# A nanobody against ribosomal protein uS17

A methionine, flexible and sulfur-bearing, sits at one end of the site studied here, a patch of strands mixing greasy and charged side chains. The target is small ribosomal subunit protein uS17 from the Patescibacteria group, and the binder is a nanobody.

Target: MTTTNSSKRTDVRRSLIGTVTSNAMAKTIVVRVERMVQHPKYGKTYMVSKKYKAHDAEGKARLGDVVEIQETRPLSADKRWRYIKTITENK

Starting nanobody: QVQLQESGGGLVQAGGSLRLSCAASGSDLSNSYMGWYRQAPGKQREFVAISTLAKPYYAGSVKGRFTISRDNAKNTVYLQMNSLEPEDTAVYYCNVYDQGLKYWGQGTQVTVSA

The two are predicted to dock like this:
């Protein structure tokens, strides 16, 4: 059982927030997660993204949705995340 | 270790406004997804707003009335709540996703009277 206080994390598994960019495969979504990166030489900050394949057993996520995915046991060679919930729908 | 401190809650009449603040320590919020959730008595915690790195997103019930913003120099996220309704009464929680870890604040009570 996870014990929390007001500012501590409540789950030891890693969670990411991103935008669904593909749901073409059954029970699998692709989620784009963005990060700000500072250029090591020039100091300028810029945005980069990485795509994560996640399991969506119930097919709830839709293209363009902002979703939460969470780290899980590997389900395949490149599927180590699972859909948790839709934060907001693409409308 | 990220620590979050919410403030700005209180009692307000319907039609009024409040601004919630969430100050963070132990993290650089410029690279974090930050949001607000709320929980009314007897209900599940529900999404209100999130500030991603690209743009903000809102729950349909608050769109047009609430505005999320951030001040990275102060490591603070804000929720400006306008045109408040009694249905907005809830404990509002600040939420941060930083480096794959998620953190919650203690919550601040917002009460909207008719």
């Amino acid at each position: 059982m996870t014990t929390t206080n007001s500012s501590k994390r409540t789950d030891v598994r890693r969670s990411l927030i991103g935008t669904v960019t593909s749901n073409a495969m059954a029970k699998t979504i692709v989620v784009r997660v963005e990060r700000m990166v500072q250029h090591p030489k020039y100091g300028k900050t810029y945005m980069v993204s990485k795509k994560y394949k996640a399991h969506d057993a119930e097919g709830k996520a839709r293209l363009g949705d902002v979703v939460e995915i969470q780290e899980t046991r590997p389900l395949s060679a490149d599927k180590r995340w699972r859909y948790i919930k839709t934060i907001t729908e693409n409308k | 270790q990220v620590q979050l401190q919410e403030s700005g809650g209180g009692l307000v009449q319907a039609g009024g406004s409040l601004r919630l603040s969430c100050a963070a320590s132990g993290s650089d919020l410029s690279n974090s997804y930050m949001g607000w959730y709320r929980q009314a008595p007897g209900k599940q915690r529900e999404f209100v707003a999130i500030s991603t790195l690209a743009k903000p997103y809102y729950a349909g019930s608050v769109k047009g009335r609430f505005t999320i913003s951030r001040d990275n120099a102060k490591n603070t996220v804000y929720l400006q709540m306008n045109s408040l309704e009694p249905e907005d009464t809830a404990v509002y929680y600040c939420n941060v996703y930083d480096q794959g870890l998620k953190y919650w604040g203690q919550g601040t009570q917002v009460t909207v009277s008719a």

All structures and outcomes here are unverified predictions from a structural model, not measurements. Numbering is sequential along each chain, not by an antibody scheme. Each variant is compared with its parent, the best design so far. Residues are the binder's unless assigned to the target.

## The loops across the strands

Is L53G+Q99R+K102D predicted to hurt or help binding? Leu53 lies against target Glu34, Arg35, Met36 and Met47, Gln99's backbone hydrogen-bonds to target Arg14, and Lys102 pairs with target Glu68. It hurts, and no reliable pose emerges. Asp102 may repel the glutamate, though no substitution is isolated.

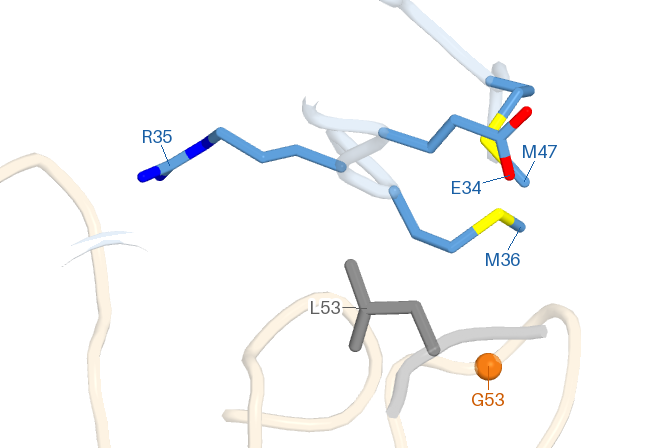
L53G near target Glu34, Arg35, Met36 and Met47, with old side chains gray, new ones orange and target residues blue. Dashes in these pictures mark polar contacts in a single prediction; the text goes by what most predictions agree on, which may be fewer bonds.

Should S30G+L53V bind less or more avidly than the parent? Ser30 grazes target Met36, beside Leu53's patch. About equally, the model predicts. Val53 keeps all of leucine's partners except target Glu34, so a shorter side chain seems sufficient.

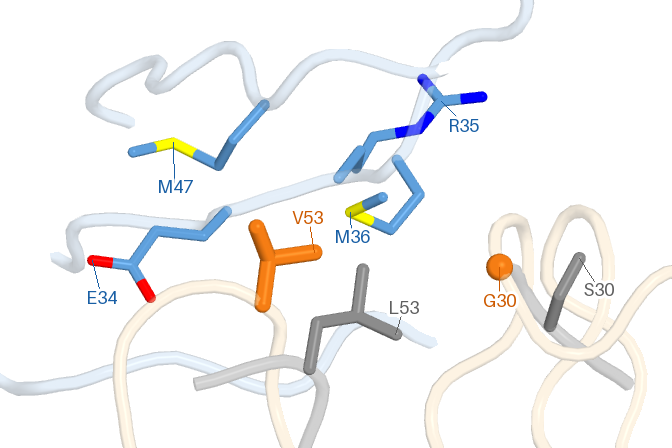
S30G+L53V near target Arg35, Met36 and Met47.

Is Y33D+Y58F a weaker or stronger predicted partner? Tyr33 rests on target Ile17 and hydrogen-bonds to the target's Glu34 backbone, while Tyr58 brushes target Thr88. Apparently neither. Asp33 hardly reaches the isoleucine and loses the hydrogen bond, so the contacts leave this tolerance unexplained.

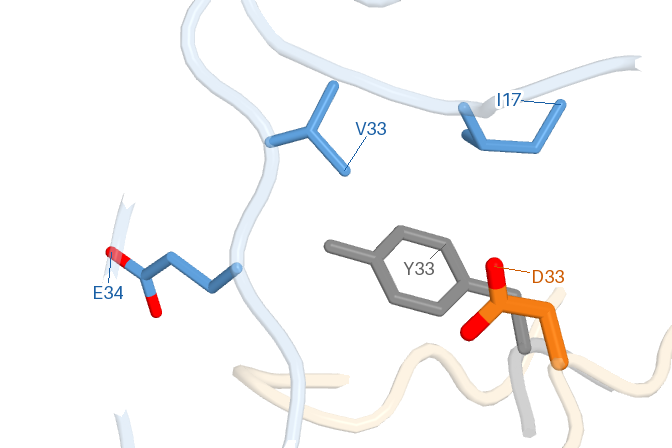
Y33D near target Ile17 and Glu34.

Would you expect S32A+T52I to loosen the hold? Neither Ser32 nor Thr52 contacts the target steadily. No, the predicted hold tightens, and this becomes the parent. Ile52 lightly meets target Ile17 and Val66, and Lys102 gains contact with target Ser15. A greasier side chain plausibly suits that hydrophobic pair, though Ala32 may contribute.

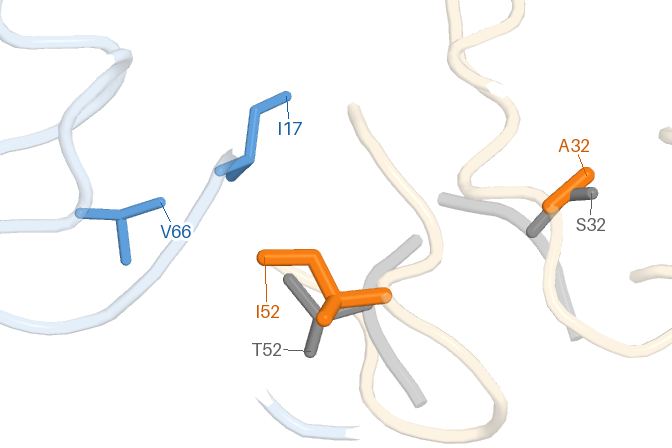
S32A+T52I near target Ile17 and Val66.

## Around target Val66 and Glu68

Does Y33S+Y57S+Y97F render the binder less effective? Besides Tyr33's contacts, Tyr57 covers target Val66 and Thr88, and Tyr97 lies on target Ser15, Ile17 and Glu68, hydrogen-bonding to the last. Yes, far less effective in the model, with no dependable pose. Removing two rings and Tyr97's hydroxyl probably strips away too much.

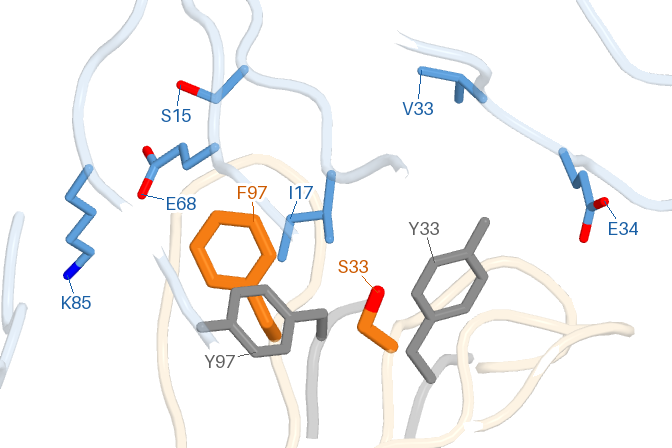
Y33S+Y97F near target Ile17, Glu34 and Glu68.

Would I52F+Y57N bind any differently? Ile52 skims target Ile17 and Val66, and Tyr57 covers target Val66 and Thr88. Yes, much more weakly by prediction, and the pose is uncertain. Phenylalanine may crowd the surface, or asparagine may cover too little of it.

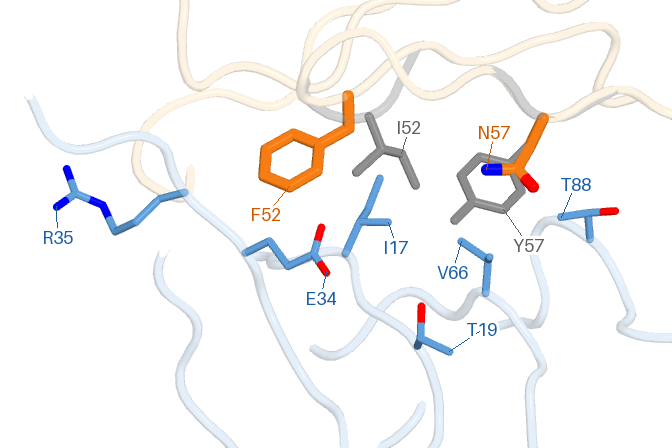
I52F+Y57N, overlaid on the parent's pose, near target Ile17, Val66 and Thr88.

Does N31T+K55S+Y97F hurt or help? Asn31 contacts target Arg35 and Met36, bonding to the latter's backbone. Lys55 sits near like-charged target Arg32, and Tyr97 bonds to target Glu68. It is predicted to hurt badly, leaving no trustworthy pose. Phe97 again lacks the hydroxyl for that bond, making it a suspect.

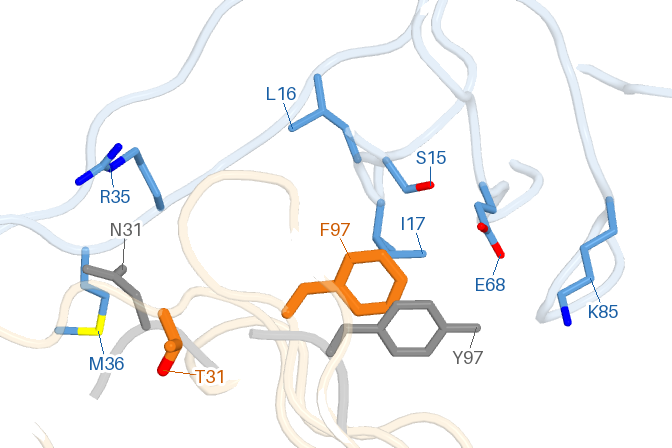
N31T+Y97F near target Met36 and Glu68.

Should L29S+N31L+Y57R bind less or more avidly? Leu29 has no steady contact, Asn31 holds target Arg35 and Met36, and Tyr57 covers target Val66 and Thr88. More avidly, the model suggests, and it becomes the parent. The pose shifts: Ser29 and Leu31 graze target Met36, Ser30 settles against it, and Ala32 meets target Arg35. Arg57 keeps tyrosine's packing and hydrogen-bonds to the target's Gly64 backbone. Its long stem and polar tip may explain the gain, though it is not isolated.

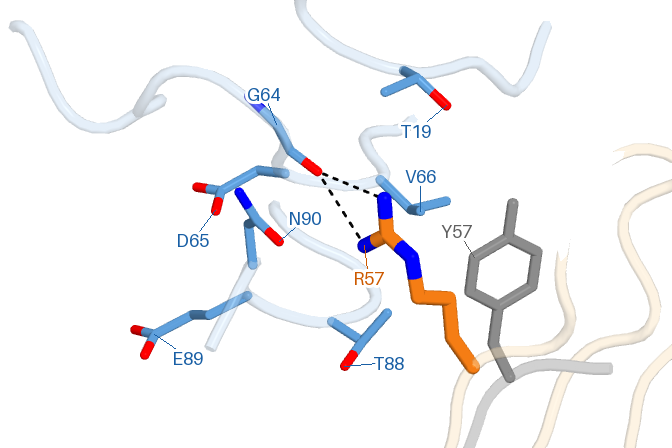
Y57R near target Gly64, Val66 and Thr88.

Is Y33P+R57L+Y58L a weaker or stronger partner? Tyr33 engages target Ile17 and Glu34, Arg57 spans target Gly64, Val66 and Thr88, and Tyr58 brushes that threonine. Weaker, it appears from the model. In a shifted pose, Pro33 keeps only target Ile17 and Leu57 only target Val66. Both lose hydrogen bonds to the target's backbone, a plausible cost.

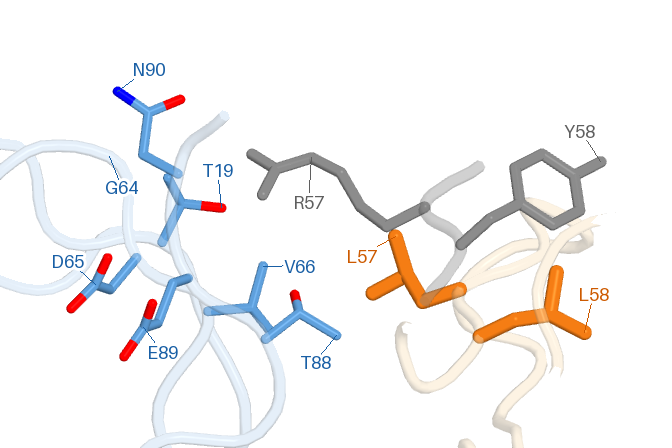
R57L+Y58L near target Gly64, Val66 and Thr88.

## CDR1 and CDR2 around target Glu34

Would you expect L53G+P56A to loosen the hold? Leu53 now rests on target Met36 and Met47, while Pro56 has no steady partner. No, the computed hold tightens, and both substitutions carry forward. Gly53 scarcely touches the methionines, but Tyr33 gains target Gly18, and Lys55 forms a salt bridge with target Glu34 despite nearing target Arg32. A more pliable loop may settle better. L53G also appeared in the first variant, whose loss may therefore reflect its other substitutions or its different parent.

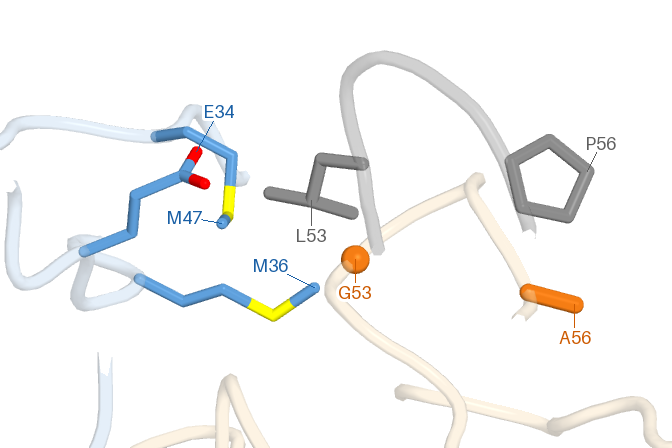
L53G+P56A near target Glu34, Met36 and Met47.

Does G53L+R57Y render the binder less effective? Gly53 skims the target methionines, while Arg57 covers target Val66 and Thr88 and now bonds to the target backbone at both Gly64 and Glu89. Yes, far less effective, by prediction. Leu53 regains packing and Tyr57 retains it, but both hydrogen bonds vanish, suggesting that packing cannot replace them.

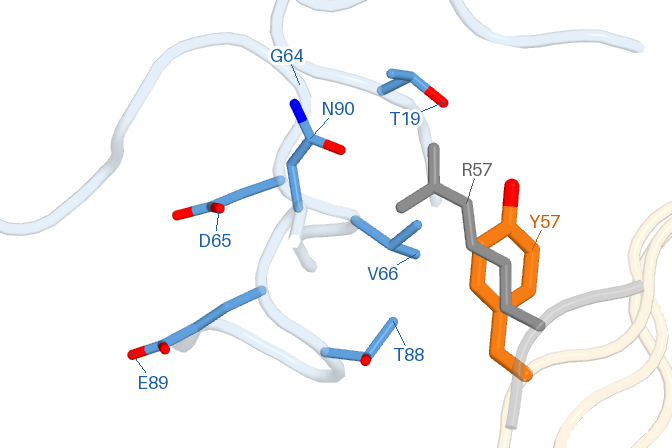
R57Y near target Gly64, Val66, Thr88 and Glu89.

Would A32N+Y103W bind any differently? Ala32 leans on target Arg35, and Tyr103 makes no steady contact. Yes, far more weakly in the model. Asn32 bonds to the target backbone at Ile17 and Glu34, but Tyr33 and Lys55 lose their hold on that glutamate. Asparagine may be displacing better interactions, although Trp103 could act indirectly.

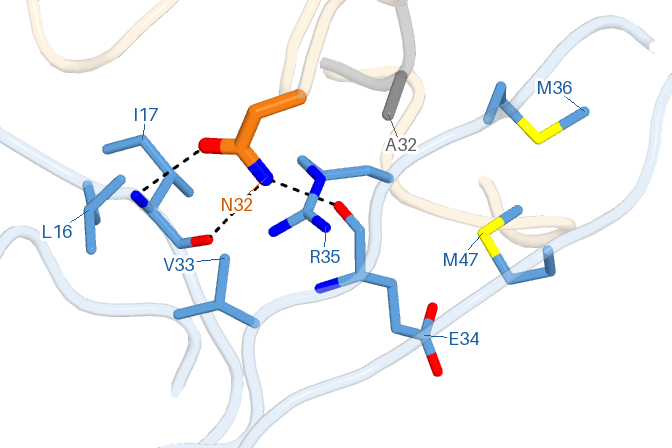
A32N near target Ile17, Glu34 and Arg35.

Does A32P+I50M hurt or help? Ala32 meets target Arg35, and Ile50 just reaches target Ile17. It hurts greatly, as modelled. Pro32 keeps its contact and Met50 packs against target Val66 and Ile87, yet Tyr33 loses its hydrogen bonds to the target backbone at Ile17 and Glu34. Proline's rigidity or methionine's reach may misalign it.

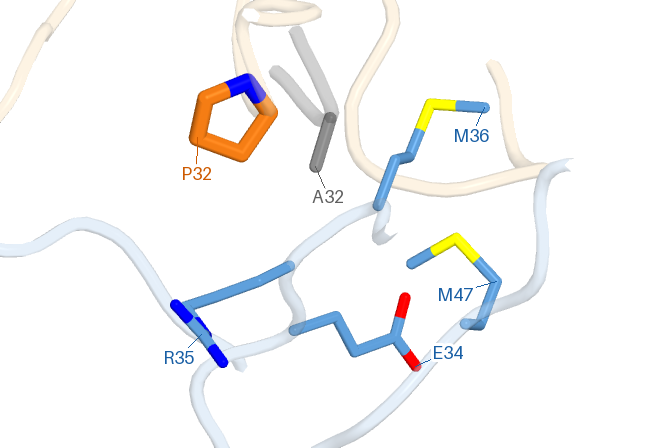
A32P near target Glu34 and Arg35.

## The target's C-terminal end and CDR3

Should R57N+A59K bind less or more avidly? Arg57 bridges target Gly64 and Glu89 over Val66 and Thr88, while Ala59 has no steady contact. Far less avidly, the model predicts. Asn57 keeps only target Thr88, and Lys59 finds no partner. Asparagine is polar but probably too short for the bridge.

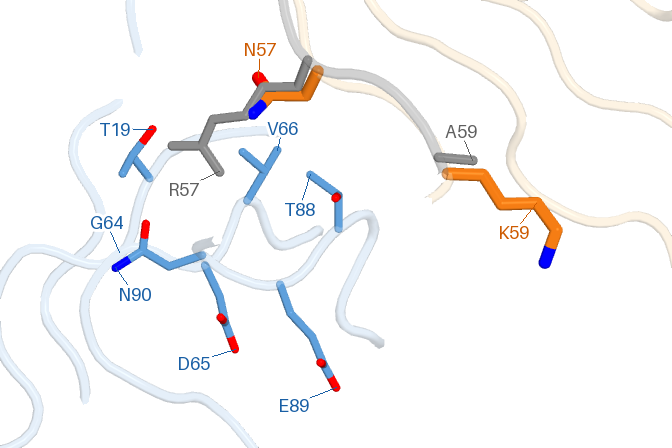
R57N+A59K near target Gly64, Thr88 and Glu89.

Is R57T+Y103N a weaker or stronger partner? Arg57 makes that same bridge, and Tyr103 has no steady partner. Much weaker, it appears from the model. Thr57 reaches only target Thr88, and Lys55's salt bridge disappears. Lost reach at position 57 is again the likely cause.

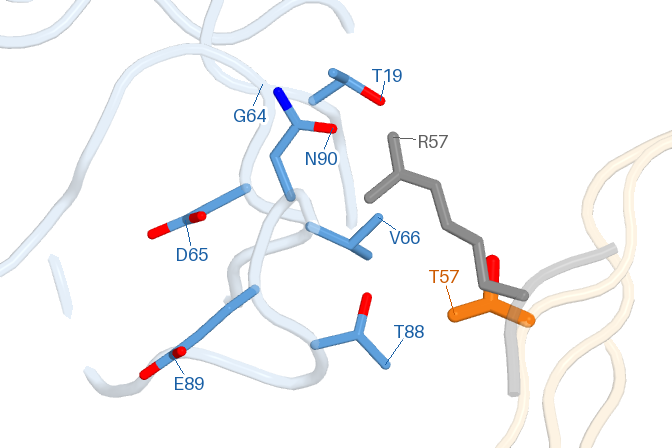
R57T near target Gly64, Thr88 and Glu89.

Would you expect S30L+Y97L to loosen the hold? Ser30 touches target Met36, while Tyr97 lies along target Ser15, Leu16 and Ile17 and bonds to target Glu68. Yes, the predicted hold loosens sharply. The pose shifts and Leu30 adds target Thr45, but Leu97 loses the glutamate. The missing hydroxyl may matter, as with Phe97, though neither is tested alone.

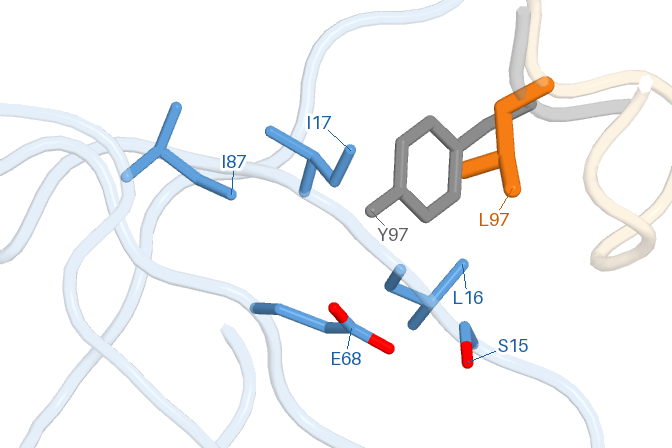
Y97L near target Ser15, Ile17 and Glu68.

## What this target wants

The best design is the L53G+P56A variant, which carries L29S+N31L+S32A+T52I+L53G+P56A+Y57R overall. It is predicted to bind far better than the start, with a confidently modelled interface.

Final nanobody: QVQLQESGGGLVQAGGSLRLSCAASGSDSSLAYMGWYRQAPGKQREFVAISIGAKARYAGSVKGRFTISRDNAKNTVYLQMNSLEPEDTAVYYCNVYDQGLKYWGQGTQVTVSA

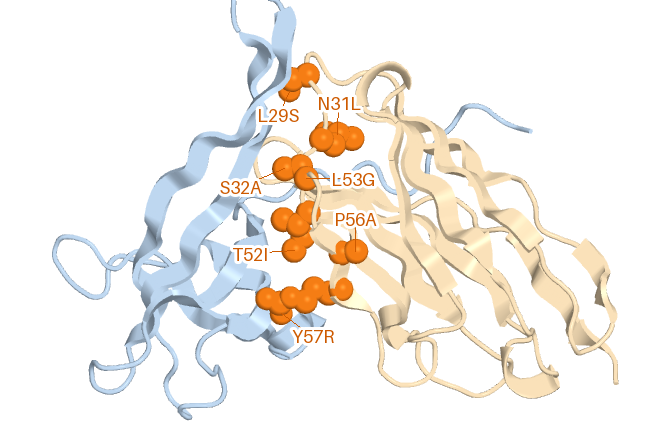
The final complex, with the target pale blue, the binder pale orange and substituted side chains as orange spheres.

The predictions favor arginine at 57, long enough to cover target Val66 and Thr88 while bonding to the backbone at target Gly64 and Glu89. They favor tyrosine at 97, packing along target Ser15 to Ile17 and bonding to target Glu68, which also pairs with Lys102. Tyr33 and Lys55 hold target Glu34, although an early variant tolerates Asp33. Phe47 covers target Ile87 and Thr88, and Gly100 pairs backbones with target Ser15, but neither is varied.

Around these, the model prefers a small residue at 32, a moderate hydrophobe at 52, and Gly53 together with Ala56. Since substitutions come in groups, individual credit remains an inference. The predictions argue against replacing Arg57, dropping Tyr97's hydroxyl, putting an acid at 102 or placing asparagine or proline at 32. Extra packing does not appear to repay the loss of these hydrogen bonds.